The target is a bacterial tetratricopeptide repeat protein: MSVAELYETGFQARCDGKYGYAKMMFESILGQEPNHADAQWQMGLIQGFEGDFDGSIATLQKVVDANPAHIHARYDLGMTQMMLGMDEEACAHFHEVLRQDPSHEKAKQQIAYCG

The starting antibody Fv, numbered sequentially along each chain: VH: EVQLVESGGGLIQPGGSLRLSCAASGLTISKLGMSWVRQAPGKGLEWVSVIFDKERTRYADSVKGRFTISRDNSKNTLYLQMNSLRAEDTAVYYCARYAWFLGSWGQGTLVTVSS VL: DIQMTQSPSSLSASVGDRVTITCQASQDRVLYLNWYQQKPGKAPKLLIYDASTLQTGVPSRFSGSGSGTDFTFTISSLQPEDIATYYCQQSFSRSFTFGQGTRLEIK

The structures and binding effects here are computed, so treat them as plausible estimates that have not been measured.

## Round 1: light Y32R

Relative to the starting design, light Y32R probably binds about the same. Light Tyr32 rests against target Phe49, while arginine finds no lasting partner. Elsewhere, heavy Ala99 meets target Glu50 and heavy Arg58 leaves target Leu84. The tyrosine's contact seems dispensable, but the starting design stays as the running best.

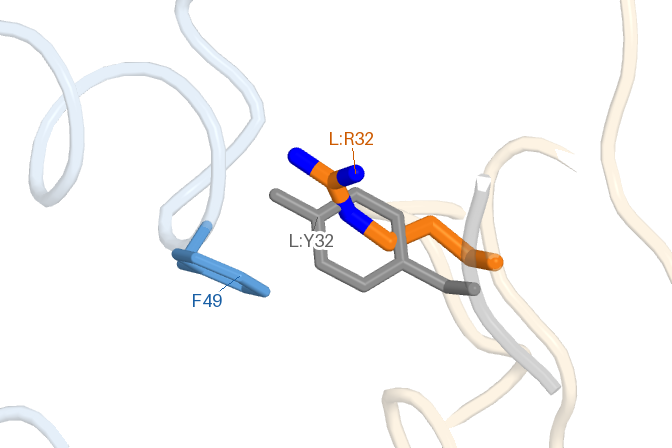
Light Y32R beside target Phe49, with the old side chain gray, the new one orange and target residues blue. Only one of the repeated predictions is pictured each time, with dashes for its possible hydrogen bonds; the description keeps to bonds found in a majority of the models.

## Round 2: heavy W100T

Heavy W100T is expected to weaken binding. Heavy Trp100, in CDR-H3, hydrogen-bonds to the backbone of target Gly48 and lies against Gly48, Phe49, Phe53, Thr80 and Met83. With threonine, no reliable binding pose emerges. Presumably such a small side chain cannot cover this largely hydrophobic patch, and tryptophan stays.

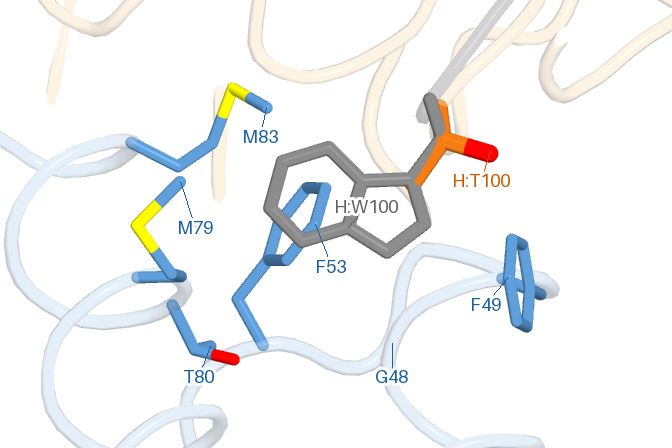
Heavy W100T with target Gly48, Phe49, Phe53, Thr80 and Met83.

## Round 3: heavy L32R and R56W

According to the structural model, heavy L32R with R56W decreases binding. Originally, heavy Leu32 sits against target Gly51 and heavy Arg56 against target Leu84. The variant cannot be placed with confidence, so either substitution could be responsible. Neither is kept.

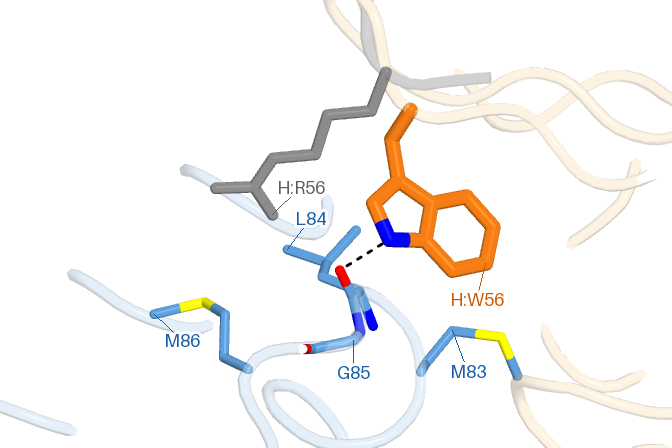
Heavy R56W near target Met83, Leu84 and Gly85.

## Round 4: heavy W100F and light Y32E

With heavy W100F and light Y32E, the binder is predicted to hold the target less firmly. Both original residues touch target Phe49, and the variant's pose is uncertain. Phenylalanine lacks tryptophan's hydrogen-bond donor, while glutamate puts a charge beside a hydrophobic surface. Either could hurt, and both are dropped.

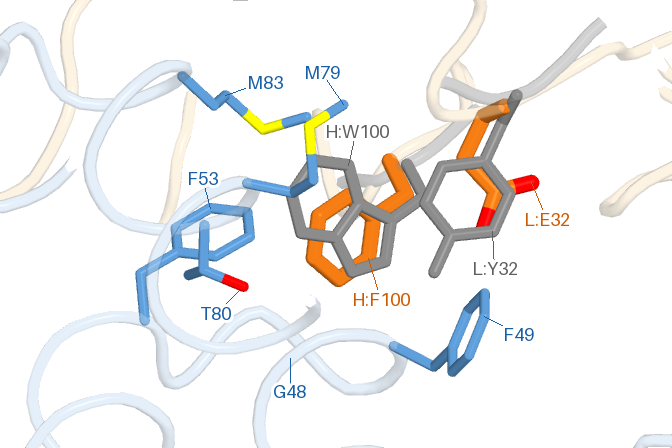
Heavy W100F and light Y32E around target Phe49, Phe53 and Met83.

## Round 5: heavy G33A

The heavy G33A variant is predicted to bind more strongly than the running best. Heavy Gly33, in CDR-H1, only grazes target Gly51. Alanine makes a backbone-to-backbone hydrogen bond with Gly51 and nestles against target Phe53. Its methyl group likely fills a small gap and steadies the loop, outweighing contacts lost at heavy Arg58 and light Ser93. G33A carries forward.

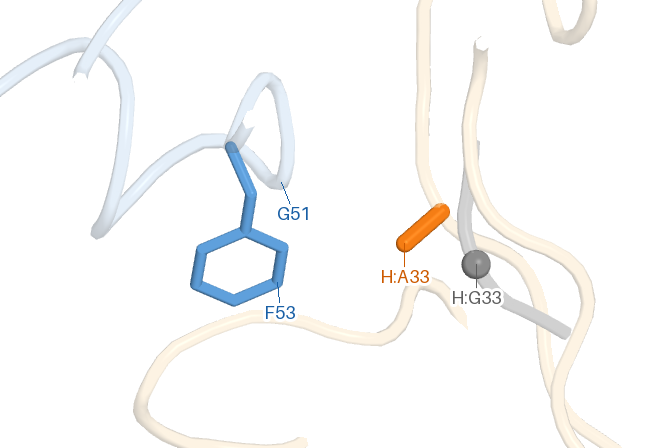
Heavy G33A next to target Gly51 and Phe53.

## Round 6: heavy Y98M and W100Y

Relative to the running best, heavy Y98M with W100Y probably binds about the same. Heavy Tyr98 contacts target Phe53 and Met83, whereas methionine only brushes Gly51 and Phe53. Heavy Tyr100 covers most of the tryptophan's patch and hydrogen-bonds to target Thr80, and light Leu31 and Tyr32 now reach target Met83. A large aromatic with a hydrogen-bond donor may be what position 100 needs. The running best is unchanged.

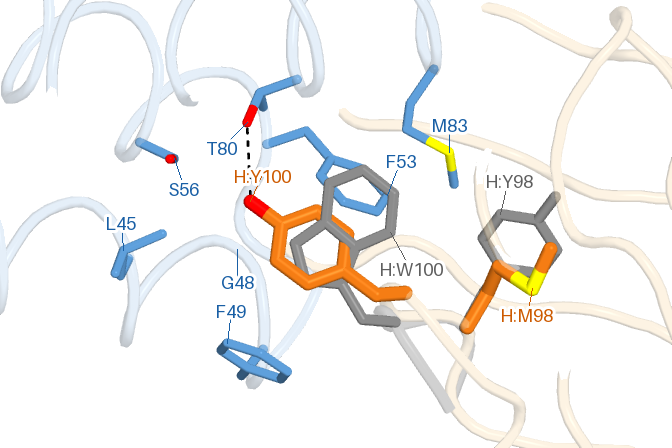
Heavy W100Y and Y98M among target Gly48, Phe49, Phe53, Thr80 and Met83.

## Round 7: heavy D53Q and Y98Q

Heavy D53Q with Y98Q is expected to improve binding. Heavy Asp53, in CDR-H2, sits close to the similarly charged target Asp54. Neutral glutamine keeps that contact and hydrogen-bonds to target Asp52 and the Asp54 backbone. Heavy Gln98 gives up the tyrosine's packing on target Phe53 and Met83, just skimming Gly51 and Phe53.

Trading repulsion for hydrogen bonds is a plausible explanation, but neither substitution is tested alone. Both carry forward.

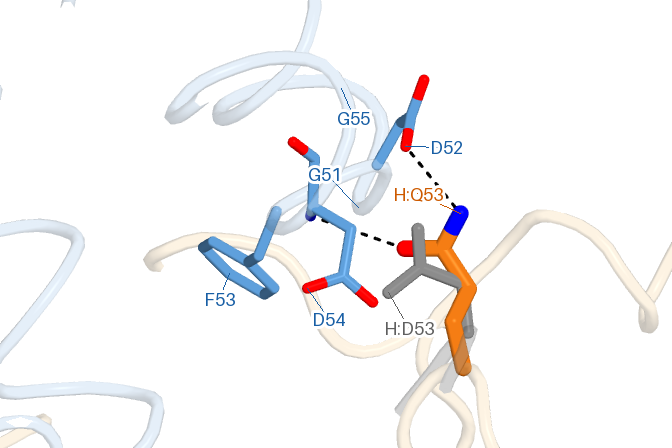
Heavy D53Q facing target Asp52, Phe53 and Asp54.

## Round 8: light L31N

According to the structural model, light L31N increases binding. Leucine and asparagine both lie against target Met79, so the local contact does not explain the gain. The new contacts are elsewhere: light Asp28 with target Gln109, light Arg94 with target Met83, and a hydrogen bond from light Tyr49 to the target Arg14 backbone. The light chain may settle slightly differently. L31N joins the running best.

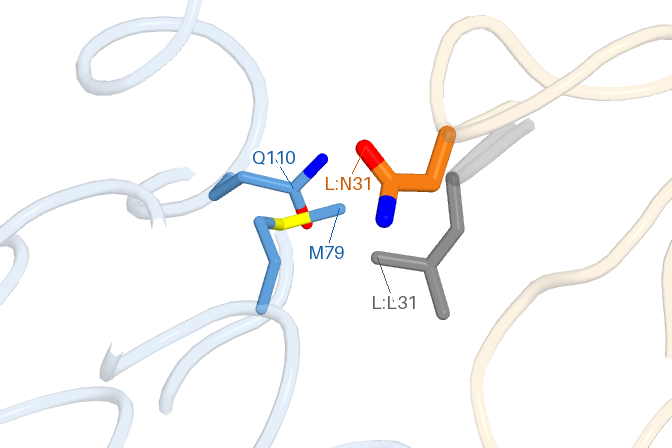
Light L31N near target Met79 and Gln110.

## Round 9: light R29L

With light R29L, the binder is predicted to hold the target much less firmly. Light Arg29 hydrogen-bonds to target Gln110 and lies along Tyr113. Leucine, shorter and nonpolar, keeps no stable contact. Its neighbors rearrange too, with light Asp28, Asn31 and Tyr32 losing their usual packing despite some new contacts nearby. Arginine appears to anchor CDR-L1, and it stays.

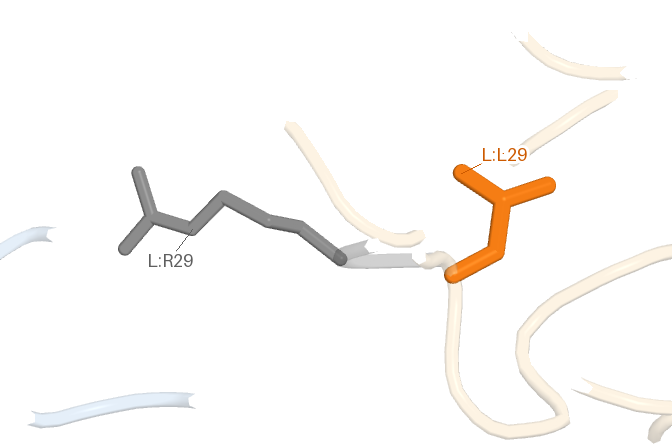
Light R29L, with the old binder overlaid on the new pose and no target residue near enough to draw.

## Round 10: heavy A33R and light R94M

The variant with heavy A33R and light R94M is predicted to bind far less strongly than the running best. Heavy Ala33 fits against target Gly51 and Phe53, and light Arg94 against target Met83 and Leu84. The variant yields no trustworthy pose. Arginine could well be too bulky for the alanine's spot, though R94M may contribute. Both are discarded.

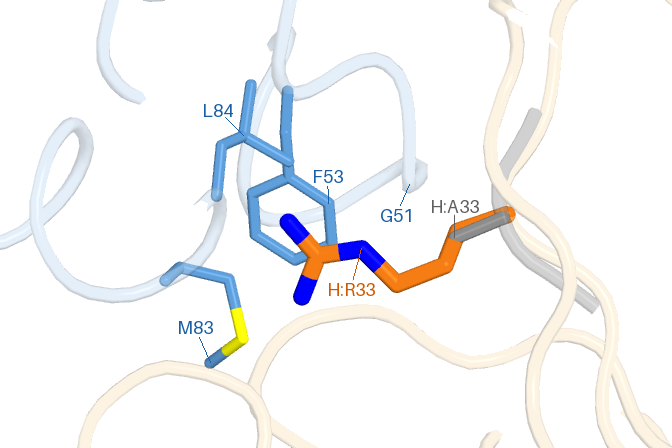
Heavy A33R, overlaid on the earlier design's pose, with target Gly51, Phe53, Met83 and Leu84.

## Round 11: heavy F52I and W100L

Relative to the running best, heavy F52I with W100L probably binds far worse. Heavy Phe52 spans target Phe53, Met83 and Leu84, but isoleucine reaches only Phe53. Heavy Leu100 retains just Phe49 and Met83 from the tryptophan's patch. Light Ser93 and Arg94 gain backbone hydrogen bonds to target Met83, while CDR-L1 loses its bonds to target Gln109 and Gln110.

Both replacements are hydrophobic, which suggests that size and ring shape also matter. The aromatics stay.

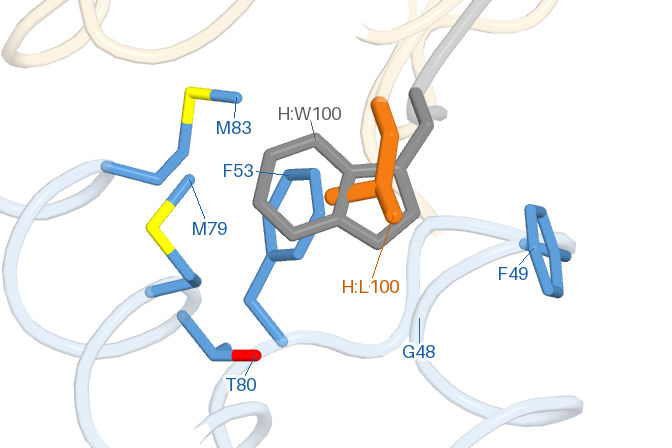
Heavy W100L with target Gly48, Phe49, Phe53, Thr80 and Met83.

## Round 12: light F92S

Light F92S is expected to weaken binding. Light Phe92, in CDR-L3, leans on target Met79 and Met82, while serine only just reaches Met83. Hydrogen bonds from light Asp28 and Tyr49 also disappear. A small polar residue likely makes a poor neighbor for these methionines, so phenylalanine remains.

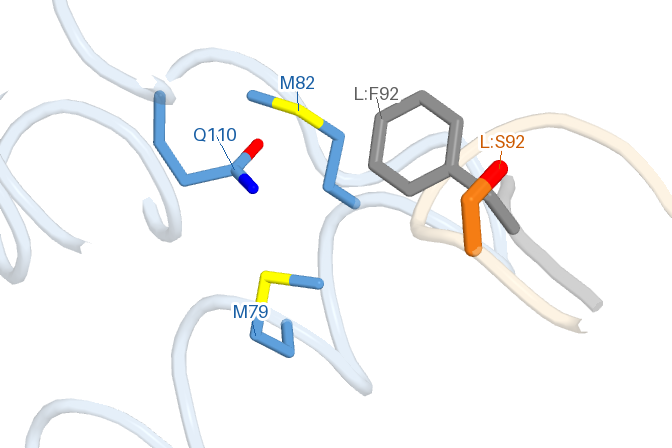
Light F92S near target Met79, Met82 and Gln110.

## Round 13: heavy F52N and light S93E

According to the structural model, heavy F52N with light S93E sharply decreases binding. Heavy Phe52 covers hydrophobic target residues, and light Ser93 touches target Met82 and hydrogen-bonds to its backbone. No dependable pose is found for the variant. Losing the ring could be costly, as could placing glutamate near target Asp87, but the effects cannot be separated. Neither substitution is kept.

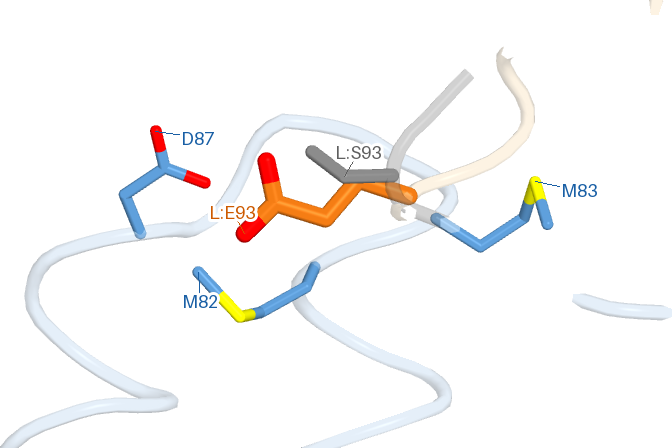
Light S93E, overlaid on the earlier design's pose, with target Met82, Met83 and Asp87.

## Round 14: heavy R56K

With heavy R56K, the binder is predicted to hold the target less firmly. In the running best, heavy Arg56 forms a salt bridge with target Asp54. Lysine keeps the charge but loses the bridge, merely grazing target Leu84. Added contacts from heavy Gln53 and Lys54 apparently do not compensate. Arginine's reach and broad guanidinium group probably suit this geometry better, and it stays.

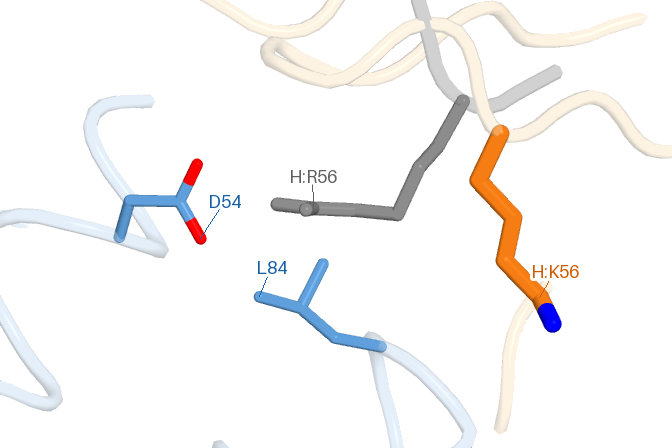
Heavy R56K with target Asp54 and Leu84.

## Round 15: light F92L

The light F92L variant is predicted to bind about as strongly as the running best. Where phenylalanine presses on target Met79 and Met82, leucine only lightly touches them and Gln110. Light Asp28 and Arg29 also rearrange their contacts with target Gln109, Gln110 and Tyr113. Given the serine result, hydrophobic bulk may matter more here than a ring. The running best is unchanged.

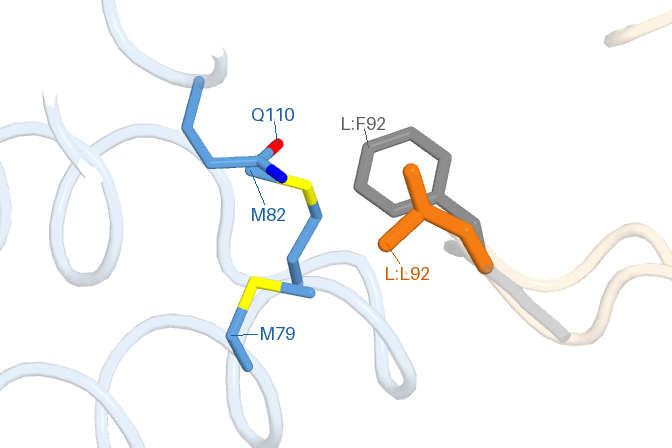
Light F92L beside target Met79, Met82 and Gln110.

## The final design

The best design comes from round 8 and carries heavy G33A, D53Q and Y98Q plus light L31N. It has a confidently modelled interface and is predicted to bind far better than the start.

Its sequence is: VH: EVQLVESGGGLIQPGGSLRLSCAASGLTISKLAMSWVRQAPGKGLEWVSVIFQKERTRYADSVKGRFTISRDNSKNTLYLQMNSLRAEDTAVYYCARQAWFLGSWGQGTLVTVSS VL: DIQMTQSPSSLSASVGDRVTITCQASQDRVNYLNWYQQKPGKAPKLLIYDASTLQTGVPSRFSGSGSGTDFTFTISSLQPEDIATYYCQQSFSRSFTFGQGTRLEIK

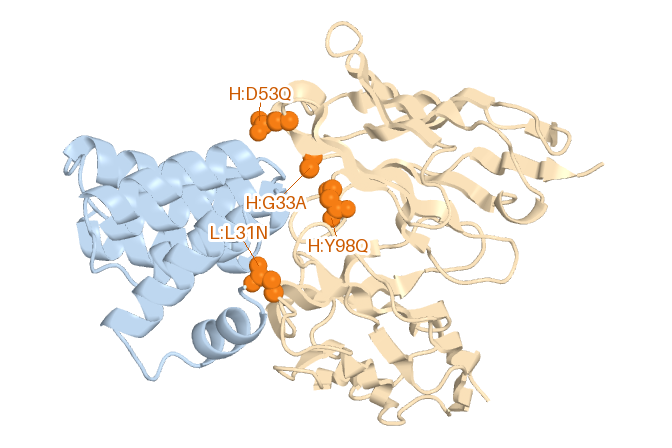
The final complex, with the target pale blue, the binder pale orange and the side chains changed from the start as orange spheres.

## What this target wants

The predictions favor large aromatics over the target's hydrophobic patch of Phe49, Phe53, Met83 and Leu84. That means phenylalanine at heavy 52 and tryptophan, or possibly tyrosine, at heavy 100. Beside them, alanine at heavy 33 fits against target Gly51 and Phe53. Light 92 suits a sizable hydrophobe near target Met79 and Met82.

At the edges, they favor arginine at light 29 for target Gln110 and Tyr113, and arginine at heavy 56 for target Asp54. Asparagine is preferred to leucine at light 31, for unclear reasons. Glutamine at heavy 53, tested only alongside Y98Q, complements target Asp52 and Asp54.

Avoid small residues at heavy 100 and light 92, and do not assume that lysine can stand in for heavy Arg56. On the less certain evidence of paired substitutions, also avoid bulk at heavy 33, nonaromatic residues at heavy 52 and negative charge facing the target's aspartates.